Researcher: The target is 8-oxo-dGTP diphosphatase, a bacterial enzyme.
Target sequence: MPFDVSIAMLGRHGRWLLQLRDDIDGIAAPGCWGLFGGHLESGETAEQALQRELIEEIGWCPANVRLWIRHSTAERTAHVFLGELQRDLHLLELNEGQDMVLASAAELRTGQILSPRLNELRPLAPTLKLLTGRLQDIQSD
The starting binder is a nanobody, numbered sequentially along the chain: QVQLVESGGGLVQAEGSLRLSCLVSGDVIGIIWLGWYRQAPGKQREFVARINHKGITIYADSVRGRFTISKDNSKKTLYLQMGSLQPEDTAVYYCRLKKDYSYWGQGTQVTVSS

Modelled complex:
């Protein structure tokens, strides 16, 4: 079934909030680092879906986001929003996924990020790997 | 391809108890979590409780300590045991399942009289 997803690049001081995806069969990029977000539900705009997913997944949503990149494959379209992480990491609730971290562009470019909770290096999901190559574009806003 | 059918709603006196059930049928591979939401007339649908694939539970503050979510994988059934019910708990209760998409049941009415 064709579908849209909304995902958030939430940044603070040059570091980006990542979600370590659950490591289960039947989901995309299991056990890899990705971004918080999820599928649009019927009748939602991409921004409405992002707001709902962020509240569900971390208990907080930035006041403002802007669409940065729309990335399409044969199976899905990802609506990638930029926002500022205006809340300390320890105040976020990890309600979905195995871990979350703030990672610098340099850490992202290595292609693997340590999960402190699991004490394991985990790779980037394909979409996050692609977005990593676009990070310099954000500074010219 | 996934269907959710709620049951167990009804009319109950304040301080009473009720147990909701949600039967899940269809393709259950890749479930991230199962949960309950509710919607009172004129209000937005709100989160009540959920349980993930590892059995970890999360509750809304308004129901913590009064409601218990559980599942029985062999019966493909999600439960919500509701205790110490108050008139504010009156709502249509919905089962929700998240995998690739979120799937919703049709809802079951819970009415708590004072």
């Amino acid at each position: 079934m064709p579908f849209d997803v909304s995902i958030a690049m939430l940044g603070r001081h040059g570091r980006w909030l990542l979600q370590l995806r659950d490591d289960i069969d039947g989901i995309a990029a299991p056990g890899c680092w990705g971004l918080f977000g999820g599928h649009l539900e019927s009748g939602e705009t991409a921004e409405q879906a992002l707001q709902r997913e962020l509240i569900e997944e971390i208990g907080w949503c930035p006041a403002n986001v802007r669409l940065w990149i729309r990335h399409s494959t044969a199976e899905r379209t990802a609506h990638v929003f930029l926002g500022e992480l205006q809340r300390d990491l320890h105040l976020l609730e990890l309600n979905e996924g195995q871990d979350m971290v703030l990672a610098s562009a340099a850490e992202l470019r290595t292609g693997q990020i340590l999960s402190p909770r699991l004490n394991e290096l985990r790779p980037l999901a394909p979409t996050l790997k692609l977005l990593t190559g676009r990070l310099q574009d954000i500074q010219s806003d | 391809q996934v269907q959710l059918v709620e049951s167990g709603g009804g009319l109950v006196q304040a301080e009473g108890s009720l147990r909701l059930s949600c039967l899940v049928s269809g393709d259950v591979i890749g479930i991230i979590w199962l949960g309950w939401y509710r919607q009172a007339p004129g209000k937005q649908r709100e989160f009540v409780a959920r349980i993930n694939h590892k059995g970890i539970t999360i509750y809304a503050d308004s129901v913590r300590g009064r409601f218990t979510i559980s599942k029985d994988n062999s019966k493909k059934t999600l439960y919500l045991q509701m205790g110490s019910l108050q008139p504010e708990d009156t709502a249509v209760y919905y089962c929700r399942l998240k995998k690739d998409y979120s799937y919703w049941g049709q809802g079951t009415q819970v009415t708590v009289s004072s």
Both the complexes and the binding outcomes discussed here are computed from models, not measured at the bench.

Researcher: The starting design is the first parent sequence. Predict the consequence of I29S/Y101R for target engagement. Ile29 is in CDR1, Tyr101 in CDR3.

Modeller: Probably stronger engagement, so both mutations join the parent sequence. Ile29 only grazes the target's Asp25 and Gly26, and Ser29 has no lasting contact. Tyr101 lies against the target's Phe3 and His39; Arg101 keeps only His39. The contacts don't explain the gain, and the two mutations can't be separated.

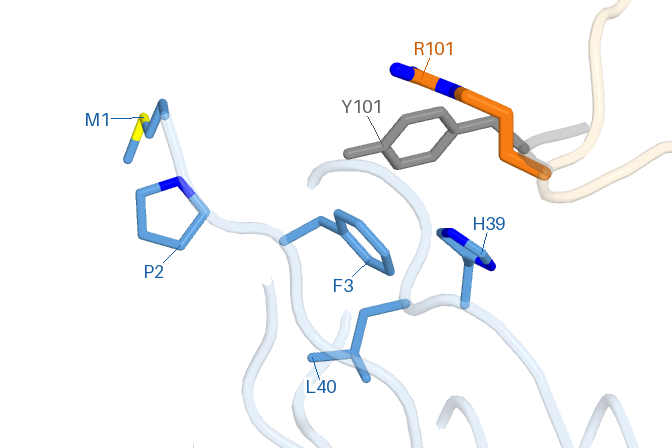
Close-up of Y101R, with the old side chain in gray, the new one in orange and target residues including Phe3 and His39 in blue. Dashes in these pictures mark polar contacts in a single prediction; the description keeps to bonds found in a majority of the models.

Researcher: I'm worried W33Y/D100S might wreck binding. Should I be? Trp33 is in CDR1 and Asp100 in CDR3.

Modeller: Yes, binding is predicted to worsen, so the parent sequence stands. Trp33 hydrogen-bonds to the target's Glu96, whereas Tyr33 bonds to Glu56 instead. The backbone at position 100 holds its hydrogen bond to the target's His39 either way. Perhaps the smaller tyrosine ring fills the site less well, but the trial doesn't isolate either change.

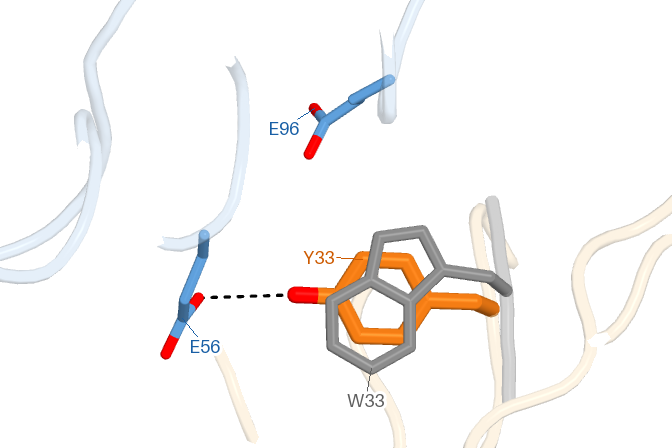
Close-up of W33Y beside the target's Glu56 and Glu96.

Researcher: Imagine a version of this binder that differs from the parent sequence only by G30S, in CDR1. How would its affinity for the target compare?

Modeller: Comparable predicted affinity, roughly unchanged, and the mutation isn't carried forward. Gly30 skims the target's Ile24, Asp25, Gly26 and Ile27. Ser30 hydrogen-bonds to the backbone of Asp25 and rests on Gly26, but the neighbouring Ile32 loses its contact with the target's Ile27. The gain and the loss may offset each other.

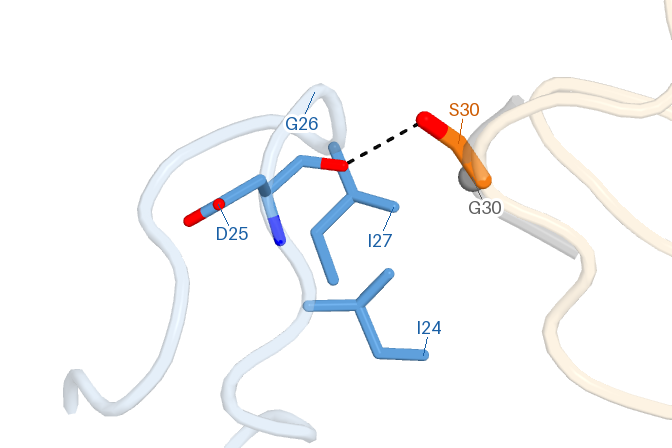
Close-up of G30S near the target's Ile24, Asp25, Gly26 and Ile27.

Researcher: Does G30M, at the same position, leave the binding affinity intact?

Modeller: No, affinity is predicted to drop, and glycine stays in the parent sequence. Met30 sits against the target's Gly26, while the binder's Ile32 trades Ile27 for Ile24. A long side chain is probably too bulky here, where the small serine is tolerated.

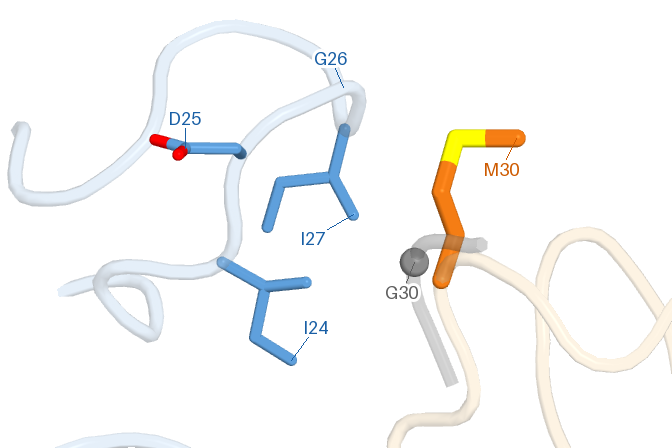
Close-up of G30M near the target's Ile24, Asp25, Gly26 and Ile27.

Researcher: Does the W33F/R96N variant represent an improvement in binding to the target? Arg96 is in CDR3.

Modeller: No, a large predicted regression; neither mutation is kept. In the parent sequence, Trp33 hydrogen-bonds to the target's Glu96, and Arg96 forms salt bridges with Glu41 and Glu56 despite the nearby like charge of the target's Arg52. The variant has no reliable modelled complex, so its new contacts can't be read. Phenylalanine can't make tryptophan's side-chain hydrogen bond and asparagine carries no charge, so either loss could plausibly contribute.

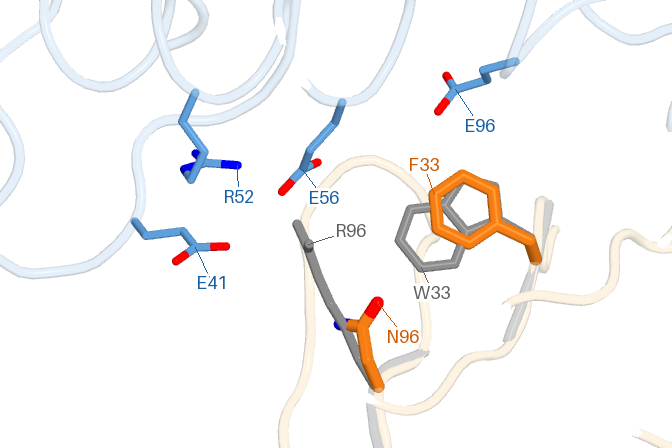
Close-up of W33F and R96N, laid onto the earlier design's pose, with the target's Glu41, Arg52, Glu56 and Glu96.

Researcher: We are trying to decide which designs to keep, so should the I56T variant bind the target worse than the parent sequence? Ile56 is in CDR2.

Modeller: No, about the same, by prediction, and the parent sequence is unchanged. Neither Ile56 nor Thr56 has a lasting contact with the target. Swapping a greasy side chain for a more polar one probably matters little at a position that doesn't touch the partner.

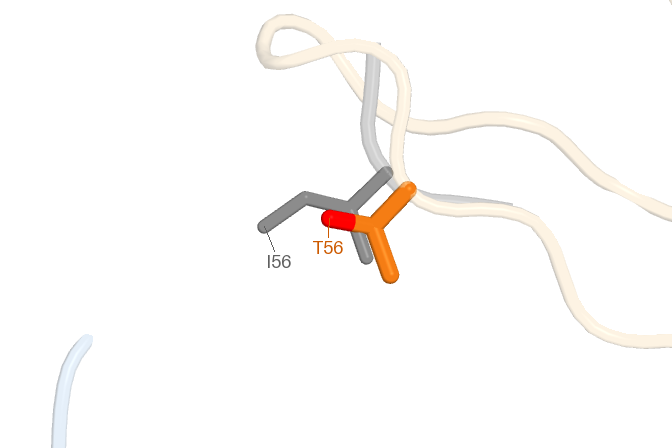
Close-up of I56T, with no target residue close enough to be drawn.

Researcher: Predict the consequence of I32E/R50G for target engagement. Ile32 is in CDR1, Arg50 in CDR2.

Modeller: Probably much weaker engagement, so the parent sequence keeps both residues. Ile32 lies against the target's Ile27 and Glu96, and Arg50 hydrogen-bonds to the backbone of Asn95. No dependable complex is modelled for the variant. A likely reason is charge: Glu32 would put a negative group near the target's Glu96, while Gly50 removes a positive one. The shares can't be divided.

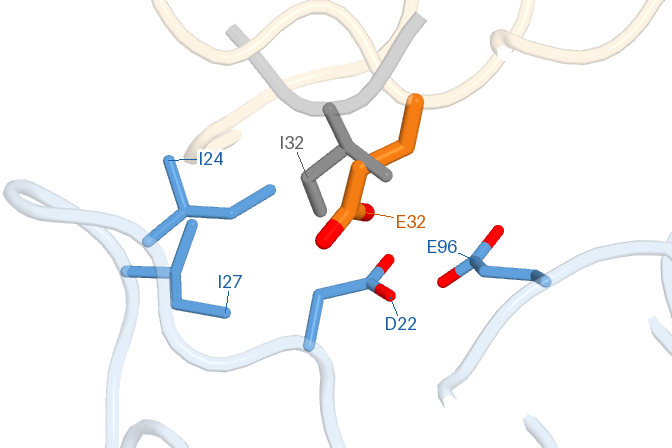
Close-up of I32E near the target's Asp22, Ile24, Ile27 and Glu96.

Researcher: I'm worried G30I/R101S might wreck binding. Should I be?

Modeller: Yes, binding is predicted to worsen greatly, and the parent sequence holds. Gly30 makes its light contacts along the target's 24–27 loop, and Arg101 rests on His39. With both replaced, the model no longer settles on a trustworthy complex. Bulk at position 30 may again be unwelcome, though the loss of Arg101 could also contribute.

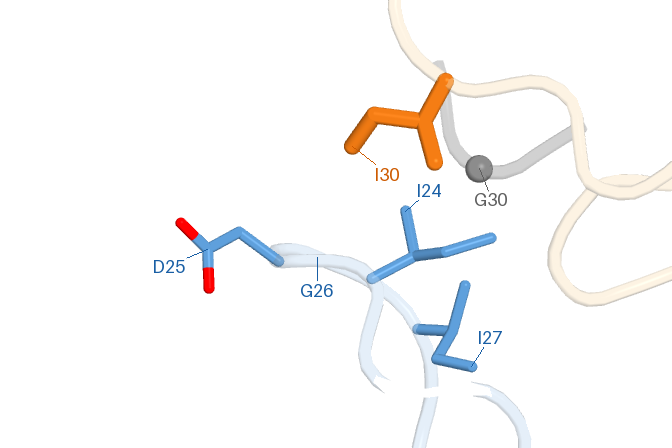
Close-up of G30I near the target's Ile24, Asp25, Gly26 and Ile27.

Researcher: Imagine a version that differs from the parent sequence only by W33K/D100N. How would its affinity compare?

Modeller: Far lower predicted affinity, so neither mutation is adopted. Lys33 gains salt bridges with the target's Glu56 and Glu96, and the backbone of Asn100 keeps the hydrogen bond to His39. The contact list looks respectable, yet the prediction falls. Possibly a flexible charged chain can't replace a broad aromatic one, but the pair leaves that unproven.

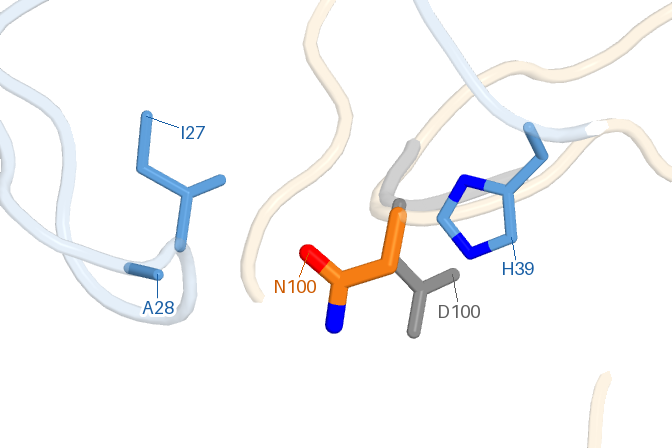
Close-up of D100N near the target's Ile27, Ala28 and His39.

Researcher: Does H53I/R101S leave the affinity intact? His53 is in CDR2.

Modeller: No, affinity is predicted to drop, and both residues stay as they were. His53 hydrogen-bonds to the target's Asp22 and touches Ile24; Ile53 retains only Ile24. Ser101 still rests on His39. Elsewhere, Tyr37 gains a hydrogen bond to the target's Glu56, and Asp100 gains a salt bridge with Arg21 and contact with Ile27. Losing the polar partner for Asp22 may outweigh those gains, although R101S could share the blame.

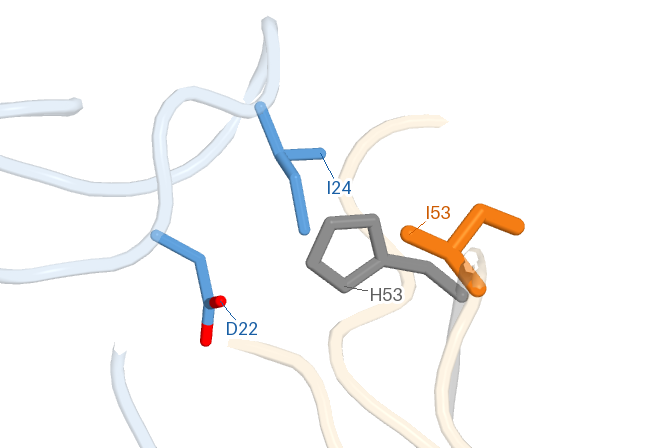
Close-up of H53I near the target's Asp22 and Ile24.

Researcher: Does the G30Y/W33N variant represent an improvement?

Modeller: No, a large predicted regression, and the parent sequence remains. Tyr30 rests on the target's Gly26, while Asn33 merely brushes Asp22 and Glu96. The whole pose shifts: Ile32 leaves Glu96 for Asp22 and Ile24, Tyr37 reaches Glu56, and His53 loses Asp22. Adding bulk at 30 while removing the aromatic ring at 33 probably disturbs the fit, with no way to apportion the damage.

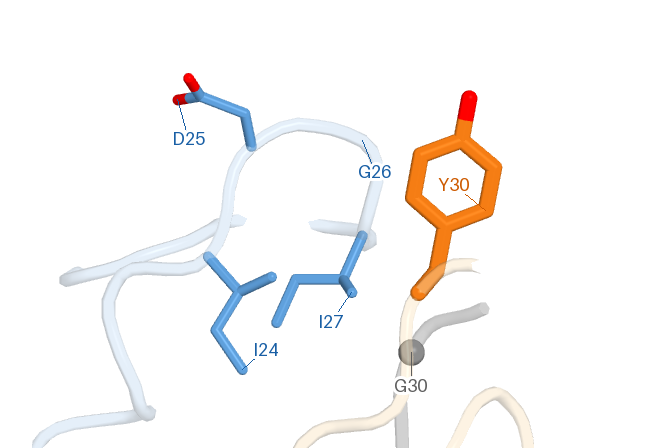
Close-up of G30Y near the target's Ile24, Asp25, Gly26 and Ile27.

Researcher: For deciding what to keep, should the I31W variant bind worse than the parent sequence? Ile31 is in CDR1.

Modeller: Yes, far worse, by prediction, so Ile31 stays. Ile31 only grazes the target's Ile24, and Trp31 finds no stable contact. Ile32 loses Ile27 and His53 loses Ile24, even as Trp33 and Asn52 gain contacts with Asn95 and Arg50 with Glu56. The large ring may disturb its neighbours, but the contacts don't account for so big a drop.

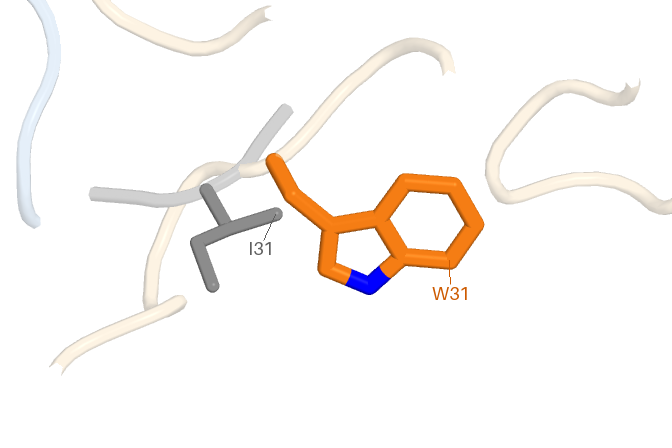
Close-up of I31W, with no target residue close enough to be drawn.

Researcher: Predict the consequence of G30S/R101P for target engagement.

Modeller: Probably much weaker engagement, and neither mutation is carried forward. The parent sequence has Gly30 skimming the 24–27 loop and Arg101 against His39; the variant yields no reliable complex. Since G30S alone is predicted to be neutral, suspicion falls on R101P. Proline is rigid and uncharged, which may not suit this CDR3 position.

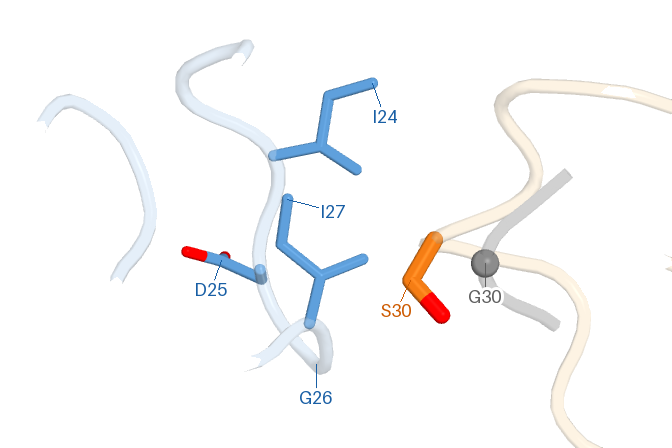
Close-up of G30S near the target's Ile24, Asp25, Gly26 and Ile27.

Researcher: I'm worried R50S/R101K might wreck binding. Should I be?

Modeller: Yes, binding is predicted to worsen, so both arginines stay. Ser50 loses the hydrogen bond to the backbone of the target's Asn95, while Lys101 still rests on His39. Trp33 gains Glu56 and Asn95, Asn52 bonds to the backbone of Asn95, and His53 loses Ile24. Serine is probably too short to do arginine's work, but this trial alone doesn't clear R101K.

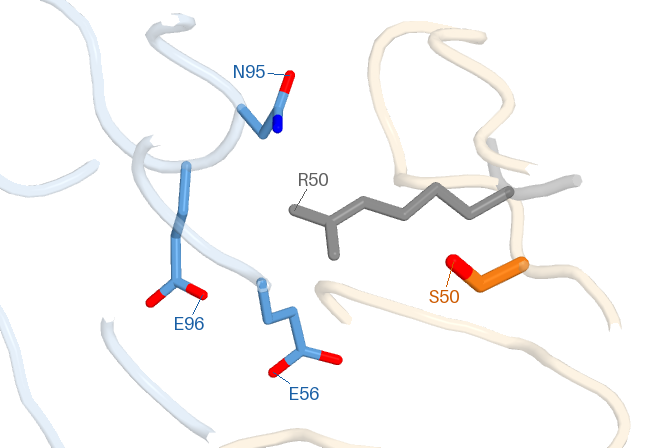
Close-up of R50S near the target's Glu56, Asn95 and Glu96.

Researcher: Imagine a version that differs from the parent sequence only by D100L. How would its affinity compare?

Modeller: Lower predicted affinity, so Asp100 is retained. The backbone hydrogen bond to the target's His39 survives, which means the side chain matters beyond that bond. Leucine is greasy and uncharged, probably a poor choice with the target's Arg21 in the vicinity.

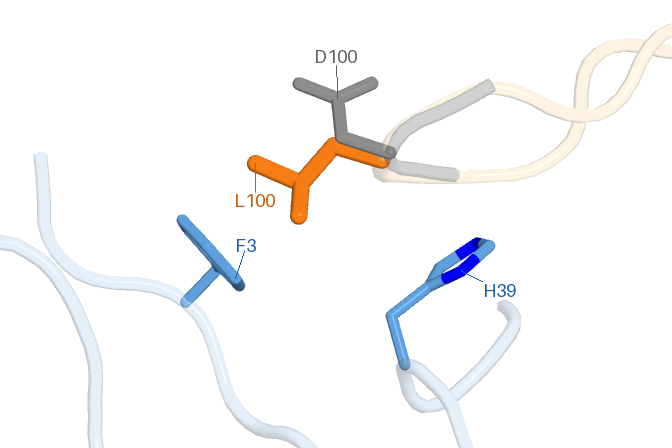
Close-up of D100L near the target's Phe3 and His39.

Researcher: Does R50S, on its own, leave the affinity intact?

Modeller: No, affinity is predicted to drop, and Arg50 stays. Again Ser50 has no lasting contact. Trp33 gains Asn95, Lys54 bonds to the backbone of the target's Gly97 and Lys98 forms a salt bridge with Glu56, yet these don't compensate. R50S is therefore enough to weaken the prediction without R101K, probably because the long, charged side chain is lost.

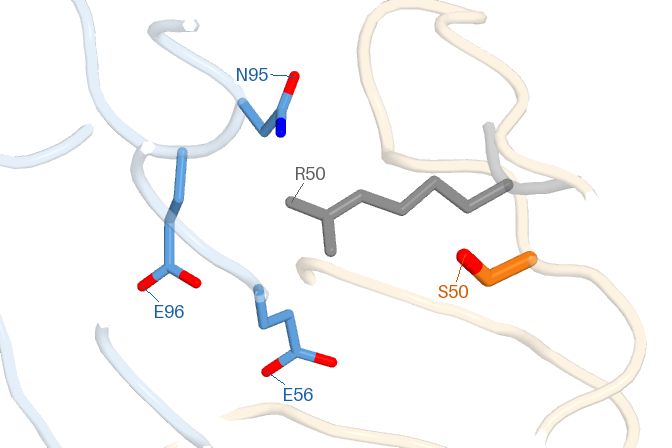
Close-up of R50S alone near the target's Glu56, Asn95 and Glu96.

Researcher: Does the S102A variant represent an improvement? Ser102 is in CDR3.

Modeller: Yes, a predicted improvement, and Ala102 enters the parent sequence. Both serine and alanine only skim the target's Glu41, so the direct contact explains nothing. Elsewhere, Trp33 now lies against Glu56 and Tyr37 hydrogen-bonds to it. Those changes may help, but the link is uncertain.

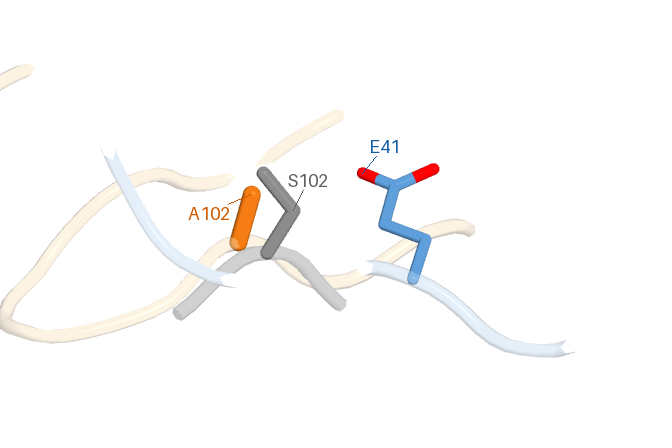
Close-up of S102A near the target's Glu41.

Researcher: Should the I32M/D100E variant bind worse than this updated parent sequence?

Modeller: No, it should bind better, by prediction, and both mutations are adopted. Met32 keeps Ile32's contacts with the target's Ile27 and Glu96. Glu100 keeps the backbone bond to His39 and adds a salt bridge with Arg21, a hydrogen bond to the backbone of Ala28 and contact with Ile27. The longer acid probably reaches more of the target, though I32M may contribute too.

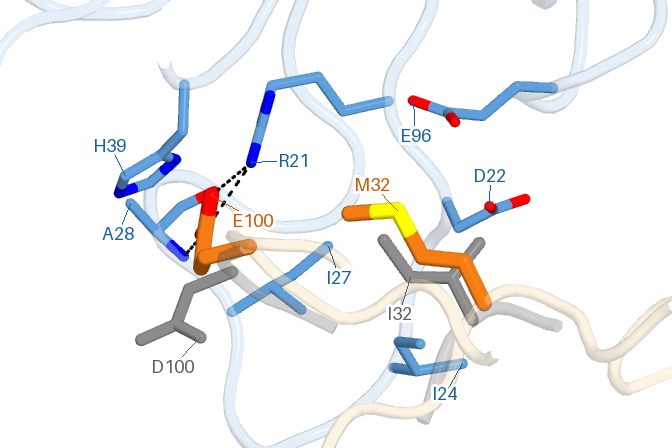
Close-up of I32M and D100E with the target's Arg21, Asp22, Ile24, Ile27, Ala28, His39 and Glu96.

Researcher: Which design finishes best?

Modeller: This one, carrying I29S, I32M, D100E, Y101R and S102A, and predicted to bind far better than the start.
Final sequence: QVQLVESGGGLVQAEGSLRLSCLVSGDVSGIMWLGWYRQAPGKQREFVARINHKGITIYADSVRGRFTISKDNSKKTLYLQMGSLQPEDTAVYYCRLKKERAYWGQGTQVTVSS

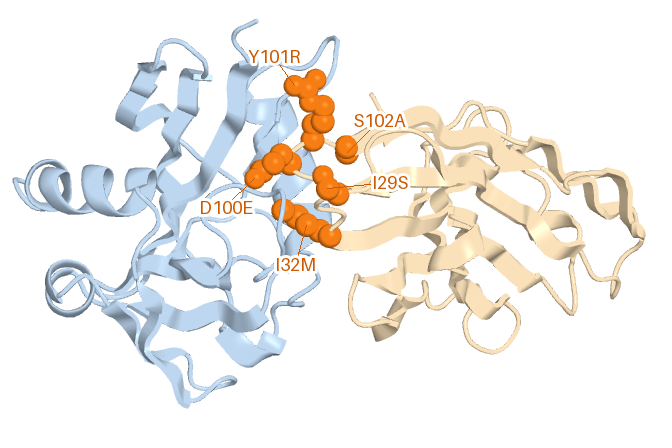
The whole final complex, with the target pale blue, the binder pale orange and the changed side chains as orange spheres.

Researcher: What does this target want from a binder?

Modeller: The target's surface is rich in acids, and the predictions favor basic side chains facing them. Arg50 is the best supported, since R50S alone weakens the prediction. Arg96 and Lys98 form salt bridges with the acidic patch, but Arg96 was replaced only alongside Trp33, and Lys98 never.

Position 33 favors tryptophan: tyrosine, phenylalanine, lysine and asparagine all accompany losses, though always with a second mutation. Position 32 suits a greasy side chain, isoleucine or methionine, and His53 looks useful against Asp22; both lessons come from paired changes.

Position 100 wants an acid near Arg21. Leucine alone is predicted to hurt, and glutamate appears in the best design, though it arrived with I32M. At 101, arginine is the safest choice, and proline looks risky.

Keep position 30 small: serine is tolerated, methionine is not. Avoid tryptophan at 31. Position 56 tolerates threonine, and alanine at 102 is favored for reasons the contacts leave unclear. Finally, don't judge by contact lists alone, because several variants gain contacts and are still predicted to bind worse.